A two-helix minibinder against a bacterial bAvd-like protein

The starting design was a 63-residue minibinder, two helices joined by a short loop, lying along a helical face of a bacterial bAvd-like domain-containing protein.

Target sequence: MALYYDLPVYRDTYALVLMLFKFTKEFPKEFKYSLAENMRRDALVLVRAIYRANKAENKQRELEDFMDGFELLKLEIRLCVDMKLLPMRKQAQLSALMGRIGRQVTGWKKANR

Starting design: DKEEEEKVLDKKKDQLDDMVEEFGEKLETGELKTDEKYDKEFKKIEDRMAELQAEIDEFLAKQ

Predicted starting complex, target first:
Amino acid sequence: MALYYDLPVYRDTYALVLMLFKFTKEFPKEFKYSLAENMRRDALVLVRAIYRANKAENKQRELEDFMDGFELLKLEIRLCVDMKLLPMRKQAQLSALMGRIGRQVTGWKKANR
Amino acid sequence: DKEEEEKVLDKKKDQLDDMVEEFGEKLETGELKTDEKYDKEFKKIEDRMAELQAEIDEFLAKQ
């Protein structure tokens, strides 16, 4: 049974990965091998954290790890916006998706206190 | 030299993009129902990303 894919937060987090890979693909050389790669890796770490949280009996550690990585990714996206690497439409798409993910994880964490 | 190394890195980044897309398709089709299948396929991405990072680090050290 693929219970993890029944989780909207898993589907949304993987969609975030796909969006970030697409949006960072054409970053200038100054950022292509540094910030872009860090964001891609950090987003994949989030996907793994959701998978582990779904399997864990005690989910709090995995969900706390997720939230720490999620805040890092938010900072990296903020840097992209400040450096004009992301146009407003892409920023809005990321913001909407990340807002939904954050609410889902917060709710999941509360439900598993 | 430098441009050729960048082309190799960019090709490997494109391959990683393809792997991430393919993994997403497998999620949607339900191919990754067991932990073993999931871990095997996700590890391919993680391993490729680690290899690419090491090559990027070497490339940047030459700058």
């Amino acid at each position: 049974m693929a219970l993890y894919y029944d989780l909207p937060v898993y589907r949304d987090t993987y969609a975030l990965v796909l969006m970030l890979f697409k949006f960072t693909k054409e970053f200038p050389k100054e950022f292509k091998y540094s910030l872009a790669e860090n964001m891609r890796r950090d987003a994949l770490v989030l996907v793994r954290a959701i998978y582990r949280a779904n399997k864990a009996e005690n989910k709090q550690r995995e969900l706390e790890d997720f939230m720490d990585g999620f805040e890092l990714l938010k900072l990296e996206i903020r840097l992209c916006v400040d450096m004009k690497l992301l146009p407003m439409r892409k920023q809005a798409q990321l913001s909407a998706l990340m807002g939904r993910i954050g609410r889902q994880v917060t709710g999941w964490k509360k439900a598993n206190r | 030299d430098k441009e050729e190394e960048e082309k190799v890195l960019d090709k490997k980044k494109d391959q990683l993009d393809d792997m991430v897309e393919e993994f997403g398709e497998k999620l949607e089709t339900g191919e990754l129902k067991t932990d073993e299948k999931y871990d095997k396929e996700f590890k391919k991405i993680e391993d490729r990303m680690a290899e690419l990072q090491a090559e990027i680090d070497e490339f940047l050290a030459k700058q």

All structures and binding effects were evaluated by computation, and none was measured.

The binder's first helix set Glu6, Asp10, Asp14 and Asp17 against a basic patch formed by target Lys25, Lys29, Lys32 and Arg40. Toward the loop, binder Phe23, Leu27 and Tyr38 met a cluster of target tyrosines. The second helix ran back across target Arg48 and Leu44 and ended beside target Tyr33. Each candidate carried mutations in the binder and was compared with the working design, the best one up to that point.

The first candidate had valine in place of both Phe23 and Leu27, and glutamine in place of Asp39. Interaction with the target was predicted to be strongly disfavoured. Phe23 had rested on target Tyr14, Leu27 had sat among target Tyr4, Tyr5, Tyr10 and Tyr14, and Asp39 had paired with target Arg48. Valine is short and a poor helix former, and glutamine lacks the charge, but no reliable pose emerged and the causes could not be separated.

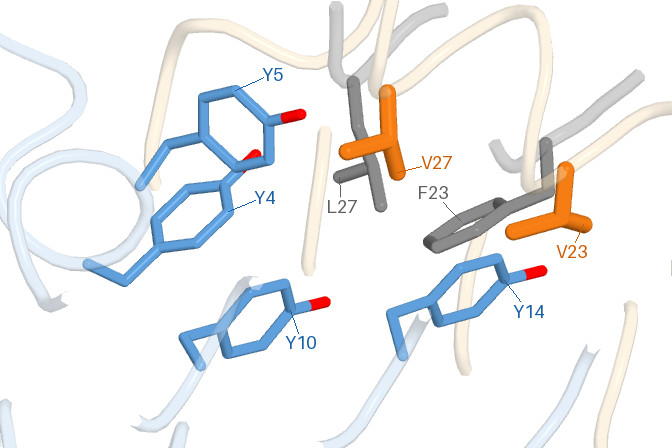
Valine in place of Leu27 and Phe23, overlaid on the earlier pose near target Tyr4, Tyr5, Tyr10 and Tyr14, with old side chains gray, new ones orange and target residues blue. These views use one predicted model apiece and draw its polar contacts as dashes; only those that persist from model to model count as bonds in the text.

Introduced into the working design, phenylalanine in place of Gly24 produced a large loss in predicted binding. Glycine had only grazed target Tyr14, whereas the ring reached target Tyr14, Val17, Leu44 and Val47. Meanwhile binder Leu16 left target Phe21, Asp17 lost its salt bridge to target Lys25, and Val20 lost its backbone hydrogen bond to target Tyr14. The added bulk probably wedged the helix out of position.

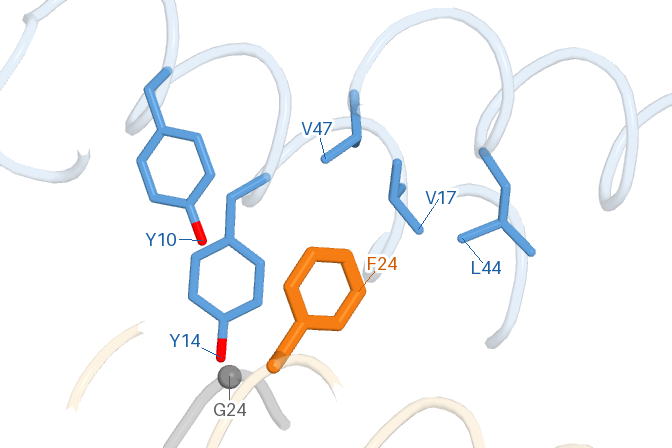
Phenylalanine in place of Gly24, with target Tyr10, Tyr14, Val17, Leu44 and Val47.

Aspartate in place of Glu28 was likely a setback. The glutamate had brushed target Tyr5, and the shorter acid made no lasting contact. So small a difference hardly explains the result, though aspartate's weaker preference for helices may have contributed.

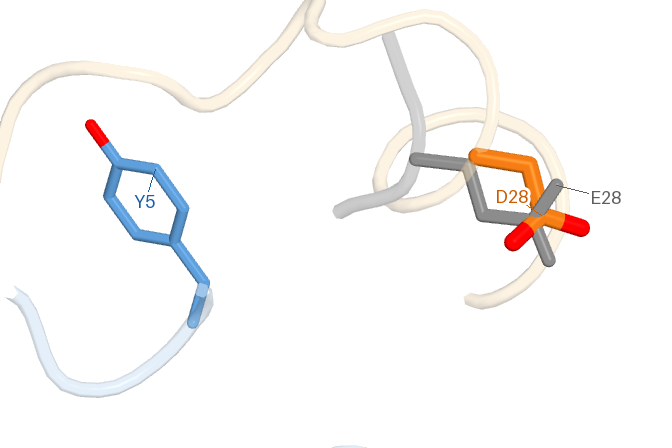
Aspartate in place of Glu28, with target Tyr5.

With serine in place of Leu27, interaction was predicted to be favoured, and this became the working design. Serine gave up leucine's contacts with target Tyr5 and Tyr14 but stayed against target Tyr4 and Tyr10, forming a hydrogen bond to the latter. The backbone of binder Gly24 also gained a hydrogen bond to target Tyr14. Tyrosines offer hydroxyls as well as rings, and a small polar residue may have let the helix make better use of them.

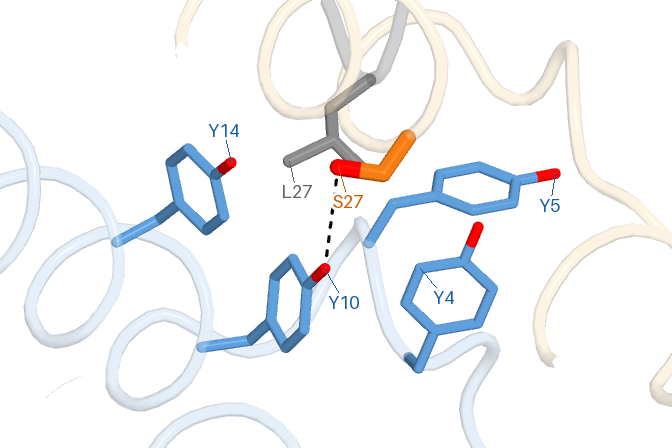
Serine in place of Leu27, with target Tyr4, Tyr5, Tyr10 and Tyr14.

Methionine in place of Leu60 produced essentially no net change in computed binding, and leucine stayed. Methionine reached target Tyr33, where leucine had made no lasting contact, but touching the ring with a flexible chain apparently added little.

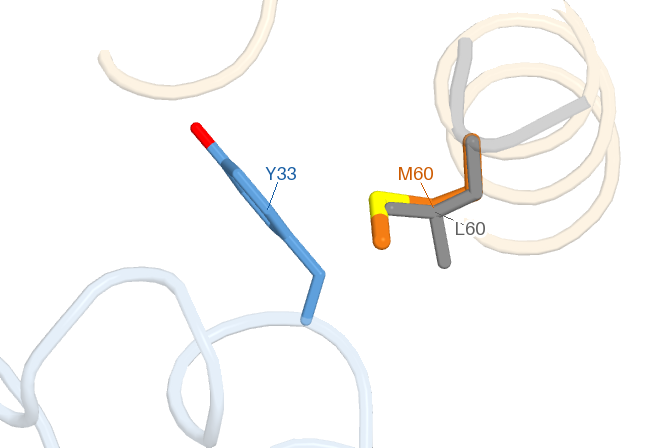
Methionine in place of Leu60, with target Tyr33.

Proline in place of both Glu6 and Glu28, with alanine in place of Ile56, was likely a major setback. In the working design Glu6 had paired with target Lys29 and Glu28 with target Arg11, while Ile56 had leaned on target Tyr33 and Glu37. The candidate could not be placed with confidence. Prolines may have disrupted the first helix, although the missing charges and the smaller alanine could also have mattered.

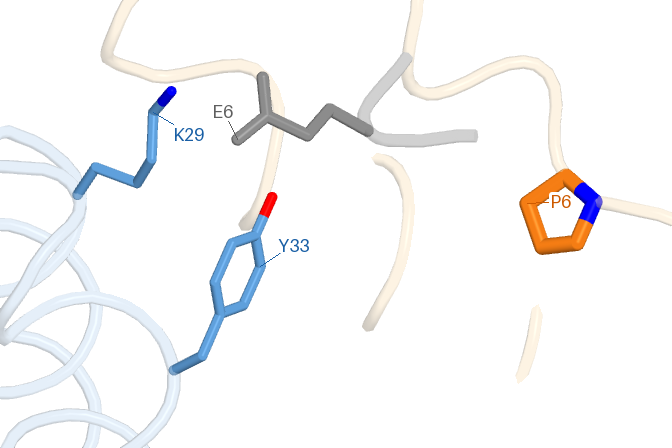
Proline in place of Glu6, overlaid on the earlier pose near target Lys29 and Tyr33.

With glutamate in place of Gln53, interaction was predicted to be disfavoured. Glutamine had lain at the fringe of target Glu37 and Arg41, and glutamate formed a salt bridge with that arginine. The nearby target acid, or the cost of stripping water from a charge, may have outweighed the new pairing.

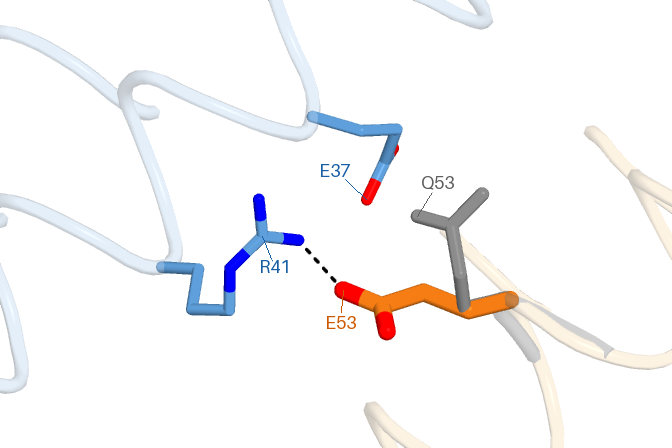
Glutamate in place of Gln53, with target Glu37 and Arg41.

Leucine in place of Phe23 produced a large loss in modelled binding. Leucine scarcely reached target Tyr14, on which the phenylalanine had rested, and binder Ser27 lost both its packing and its hydrogen bond with target Tyr10. The ring may therefore have helped position this whole end of the helix.

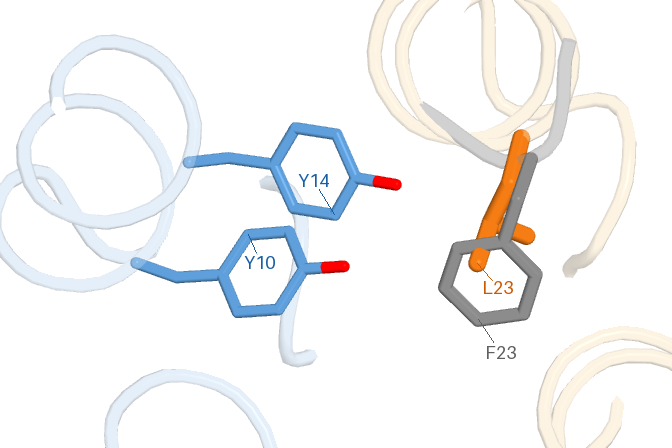
Leucine in place of Phe23, with target Tyr10 and Tyr14.

Tyrosine in place of Gly30, with tryptophan in place of both Leu32 and Tyr38, was likely a severe setback. Gly30 had skimmed target Tyr5, and the Leu32 backbone had hydrogen-bonded to target Tyr4. Tyr38 had nestled among target Tyr4, Tyr10 and Tyr51, with a hydrogen bond to Tyr10. No dependable pose was found, so crowding around the loop is only a plausible explanation.

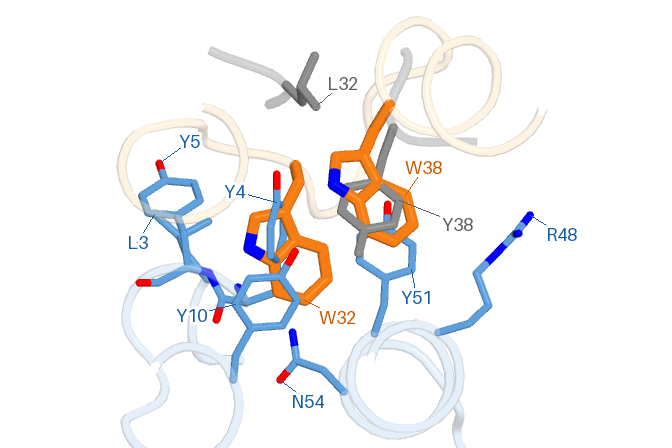
Tryptophan in place of Tyr38 and Leu32, overlaid on the earlier pose near target Tyr4, Tyr5, Tyr10 and Tyr51.

With isoleucine in place of Glu46, interaction was predicted to be strongly disfavoured. The mutation removed the acid that paired with target Arg48, and the binder's placement became uncertain. Charge need not have been the whole story, since a rigid, beta-branched hydrocarbon may fit this helical site poorly and offers arginine no polar partner.

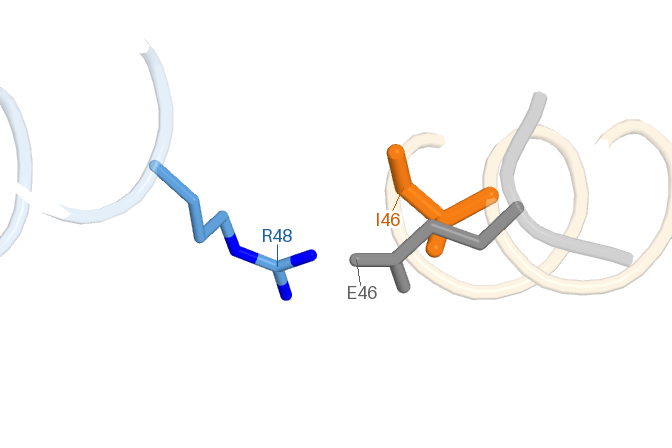
Isoleucine in place of Glu46, overlaid on the earlier pose near target Arg48.

Lysine in place of Glu6 and alanine in place of Glu21 together produced a large loss in predicted binding. Position 6 exchanged a salt bridge with target Lys29 for a positive charge close to target Lys32, while position 21 only grazed target Leu18 before and after. Repulsion is the more obvious suspect, though neither mutation was tested alone.

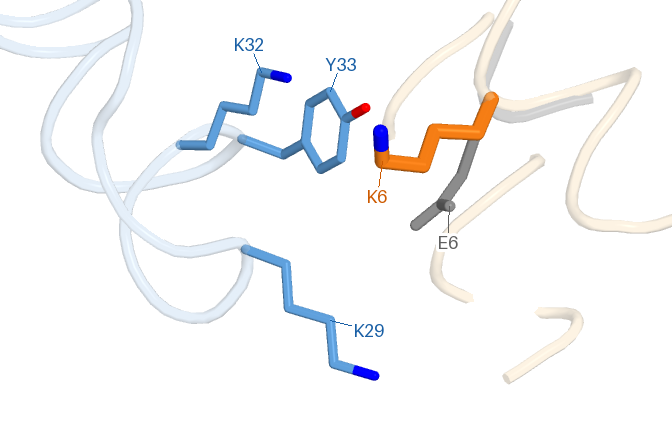
Lysine in place of Glu6, with target Lys29, Lys32 and Tyr33.

Arginine in place of Lys13, with threonine in place of Asp17, was likely an improvement, and both entered the working design. Arginine kept the salt bridge to target Glu37 and hydrogen-bonded to the backbone of target Thr24 and Lys25, where lysine had reached that of target Lys32. Threonine traded salt bridges with target Lys25 and Arg40 for packing against target Phe21. A guanidinium group can span neighbouring carbonyls, and threonine's methyl suits an aromatic face, so either mutation could have helped.

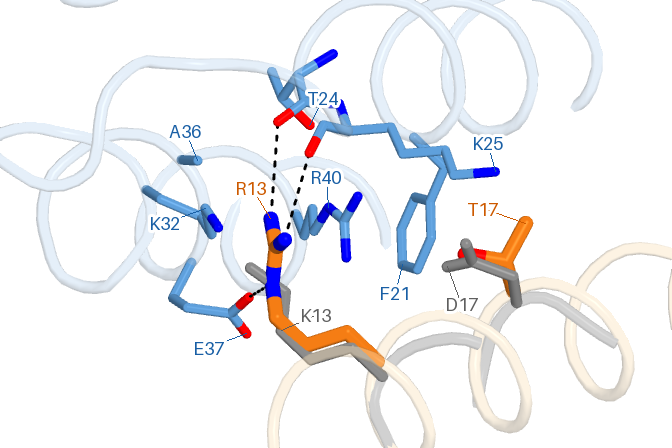
Arginine in place of Lys13 and threonine in place of Asp17, with target Phe21, Thr24, Lys25, Lys32, Glu37 and Arg40.

With isoleucine in place of both Leu16 and Glu21, and phenylalanine in place of Leu60, interaction was predicted to be favoured, and all three were carried forward. Phe60 settled against target Tyr33, which leucine had not held. Position 16 loosened its contact with target Phe21, as did position 21 with target Leu18. The backbone of binder Asp35 gained a hydrogen bond to target Tyr51, while the first helix lost much of its contact with target Tyr14. The new pairing of rings may have helped, but these mixed changes single out no mutation.

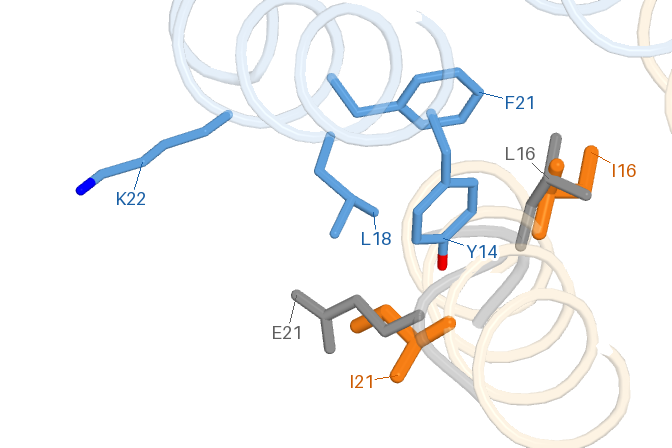
Isoleucine in place of Glu21 and Leu16, with target Tyr14, Leu18, Phe21 and Lys22.

Glutamate in place of Asp10 and proline in place of Ile56 produced a large loss in computed binding. Asp10 had formed a salt bridge with target Lys32 and a hydrogen bond with target Tyr33, and Ile56 had rested on the same tyrosine. No convincing pose remained. Proline could have kinked the second helix, and the longer acid could have overshot its partners.

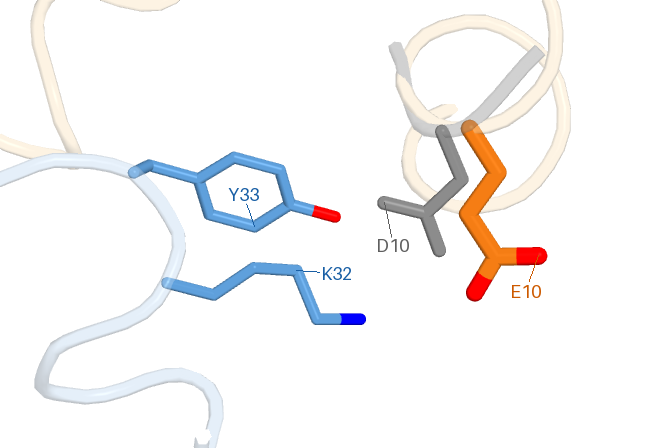
Glutamate in place of Asp10, overlaid on the earlier pose near target Lys32 and Tyr33.

Tyrosine in place of Glu46 was likely a wash, and glutamate stayed. The salt bridge to target Arg48 gave way to packing against target Arg41, and binder Val20 lost contact with target Leu44. The bridge thus seemed replaceable, at least in this design, perhaps because a flat ring can lie along an arginine as isoleucine cannot.

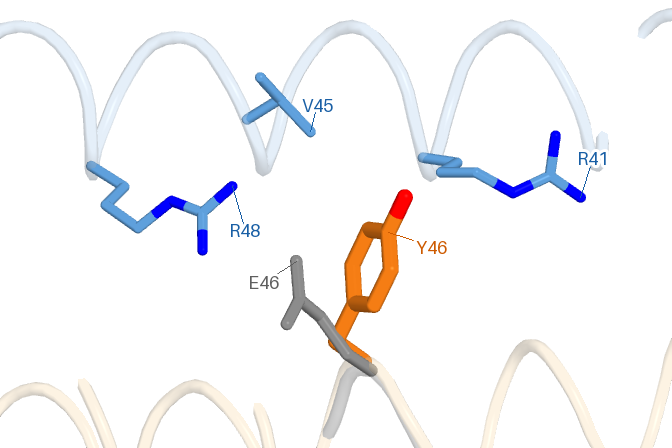
Tyrosine in place of Glu46, with target Arg41, Val45 and Arg48.

With asparagine in place of Arg13, glycine in place of Ser27 and isoleucine in place of Leu32, interaction was predicted to be disfavoured. Asparagine hydrogen-bonded to target Glu37 and Arg40 but lacked arginine's salt bridge, packing and reach to the target backbone. Positions 27 and 32 both lost their hydrogen bonds to target Tyr4. Either region could have accounted for the decline.

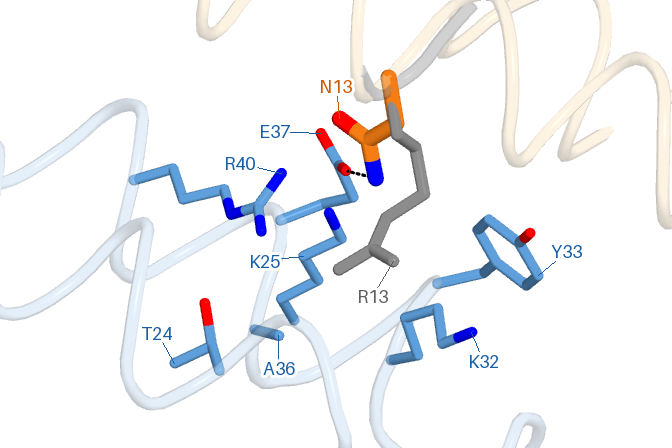
Asparagine in place of Arg13, with target Thr24, Lys25, Lys32, Tyr33, Glu37 and Arg40.

Lysine in place of Arg13, leucine in place of Phe23 and tyrosine in place of Glu46 produced a large loss in predicted binding. Lysine still paired with target Glu37 but no longer reached the backbone of target Thr24 and Lys25. Tyr46 lay against target Leu44 and Arg48 without the salt bridge, and Leu23 met target Tyr14, whereas Phe23 had by then only skirted target Tyr10 and Val47. With contacts gained as well as lost, the interface did not readily explain so large a drop.

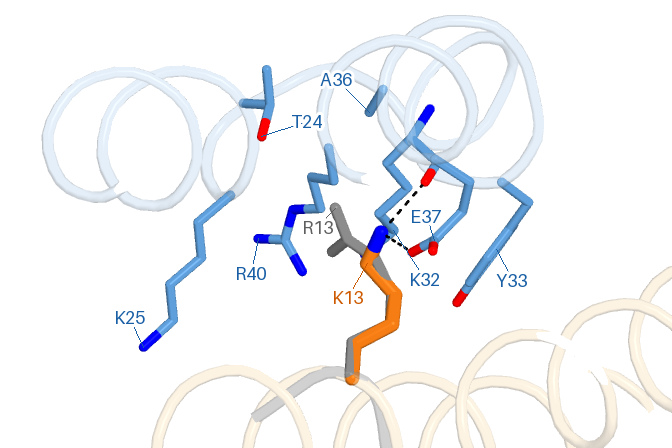
Lysine in place of Arg13, with target Thr24, Lys25, Lys32, Tyr33, Glu37 and Arg40.

Aspartate in place of Glu6, glutamine in place of Ile16 and tyrosine in place of Phe60 were likely a major setback. The shorter acid shifted its salt bridge from target Lys29 to Lys32 and hydrogen-bonded to target Tyr33, which lost its bond to binder Asp10. Position 16 went from grazing target Phe21 to hydrogen-bonding with target Glu37, while Tyr60 stayed on target Tyr33. The new polar groups may have competed with binder Asp10 and Arg13 for their partners.

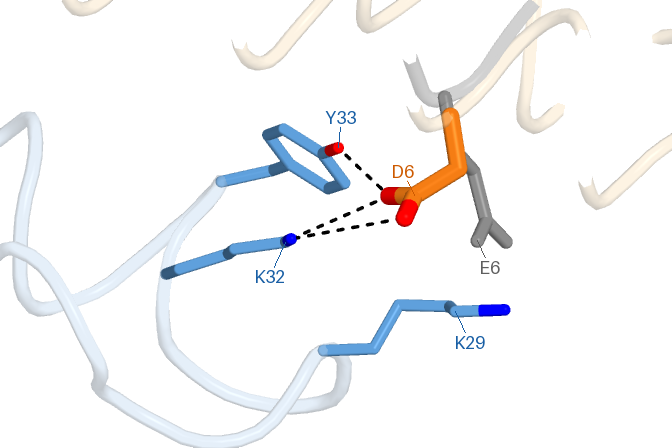
Aspartate in place of Glu6, with target Lys29, Lys32 and Tyr33.

The best design overall differed from the start by Arg13, Ile16, Thr17, Ile21, Ser27 and Phe60. It had a confidently modelled interface and was predicted to bind far better than the starting design.

Final design: DKEEEEKVLDKKRDQITDMVIEFGEKSETGELKTDEKYDKEFKKIEDRMAELQAEIDEFFAKQ

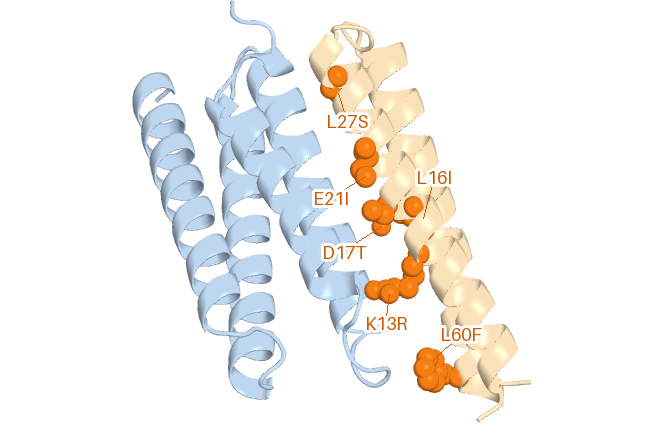
The final complex, with the target pale blue, the binder pale orange and the side chains that differ from the start as orange spheres.

For this target, the predictions favour acids at binder positions 6, 10 and 14, facing target Lys29, Lys32 and Lys25. They favour arginine at 13, reaching target Glu37 and the nearby backbone, in combination with threonine at 17 against target Phe21. Hydrophobic residues at 9, 56 and 60 surround target Tyr33, while binder Val20, Phe42 and Met49 cover the middle of the face. At the target's tyrosine cluster, they favour a small polar residue at 27, glycine over a bulky ring at 24, and phenylalanine at 23 despite its slight final contact, with binder Asp35, Tyr38 and the Leu32 backbone supplying hydrogen bonds. Position 46 accepts glutamate or tyrosine.

The predictions argue against isoleucine at 46, aspartate at 28 and glutamate at 53. Less certainly, because the mutations came in groups, they also argue against prolines in the helices, positive charge at 6 and large aromatics around the loop. They give no reason to value a new contact in itself, particularly when it displaces existing ones.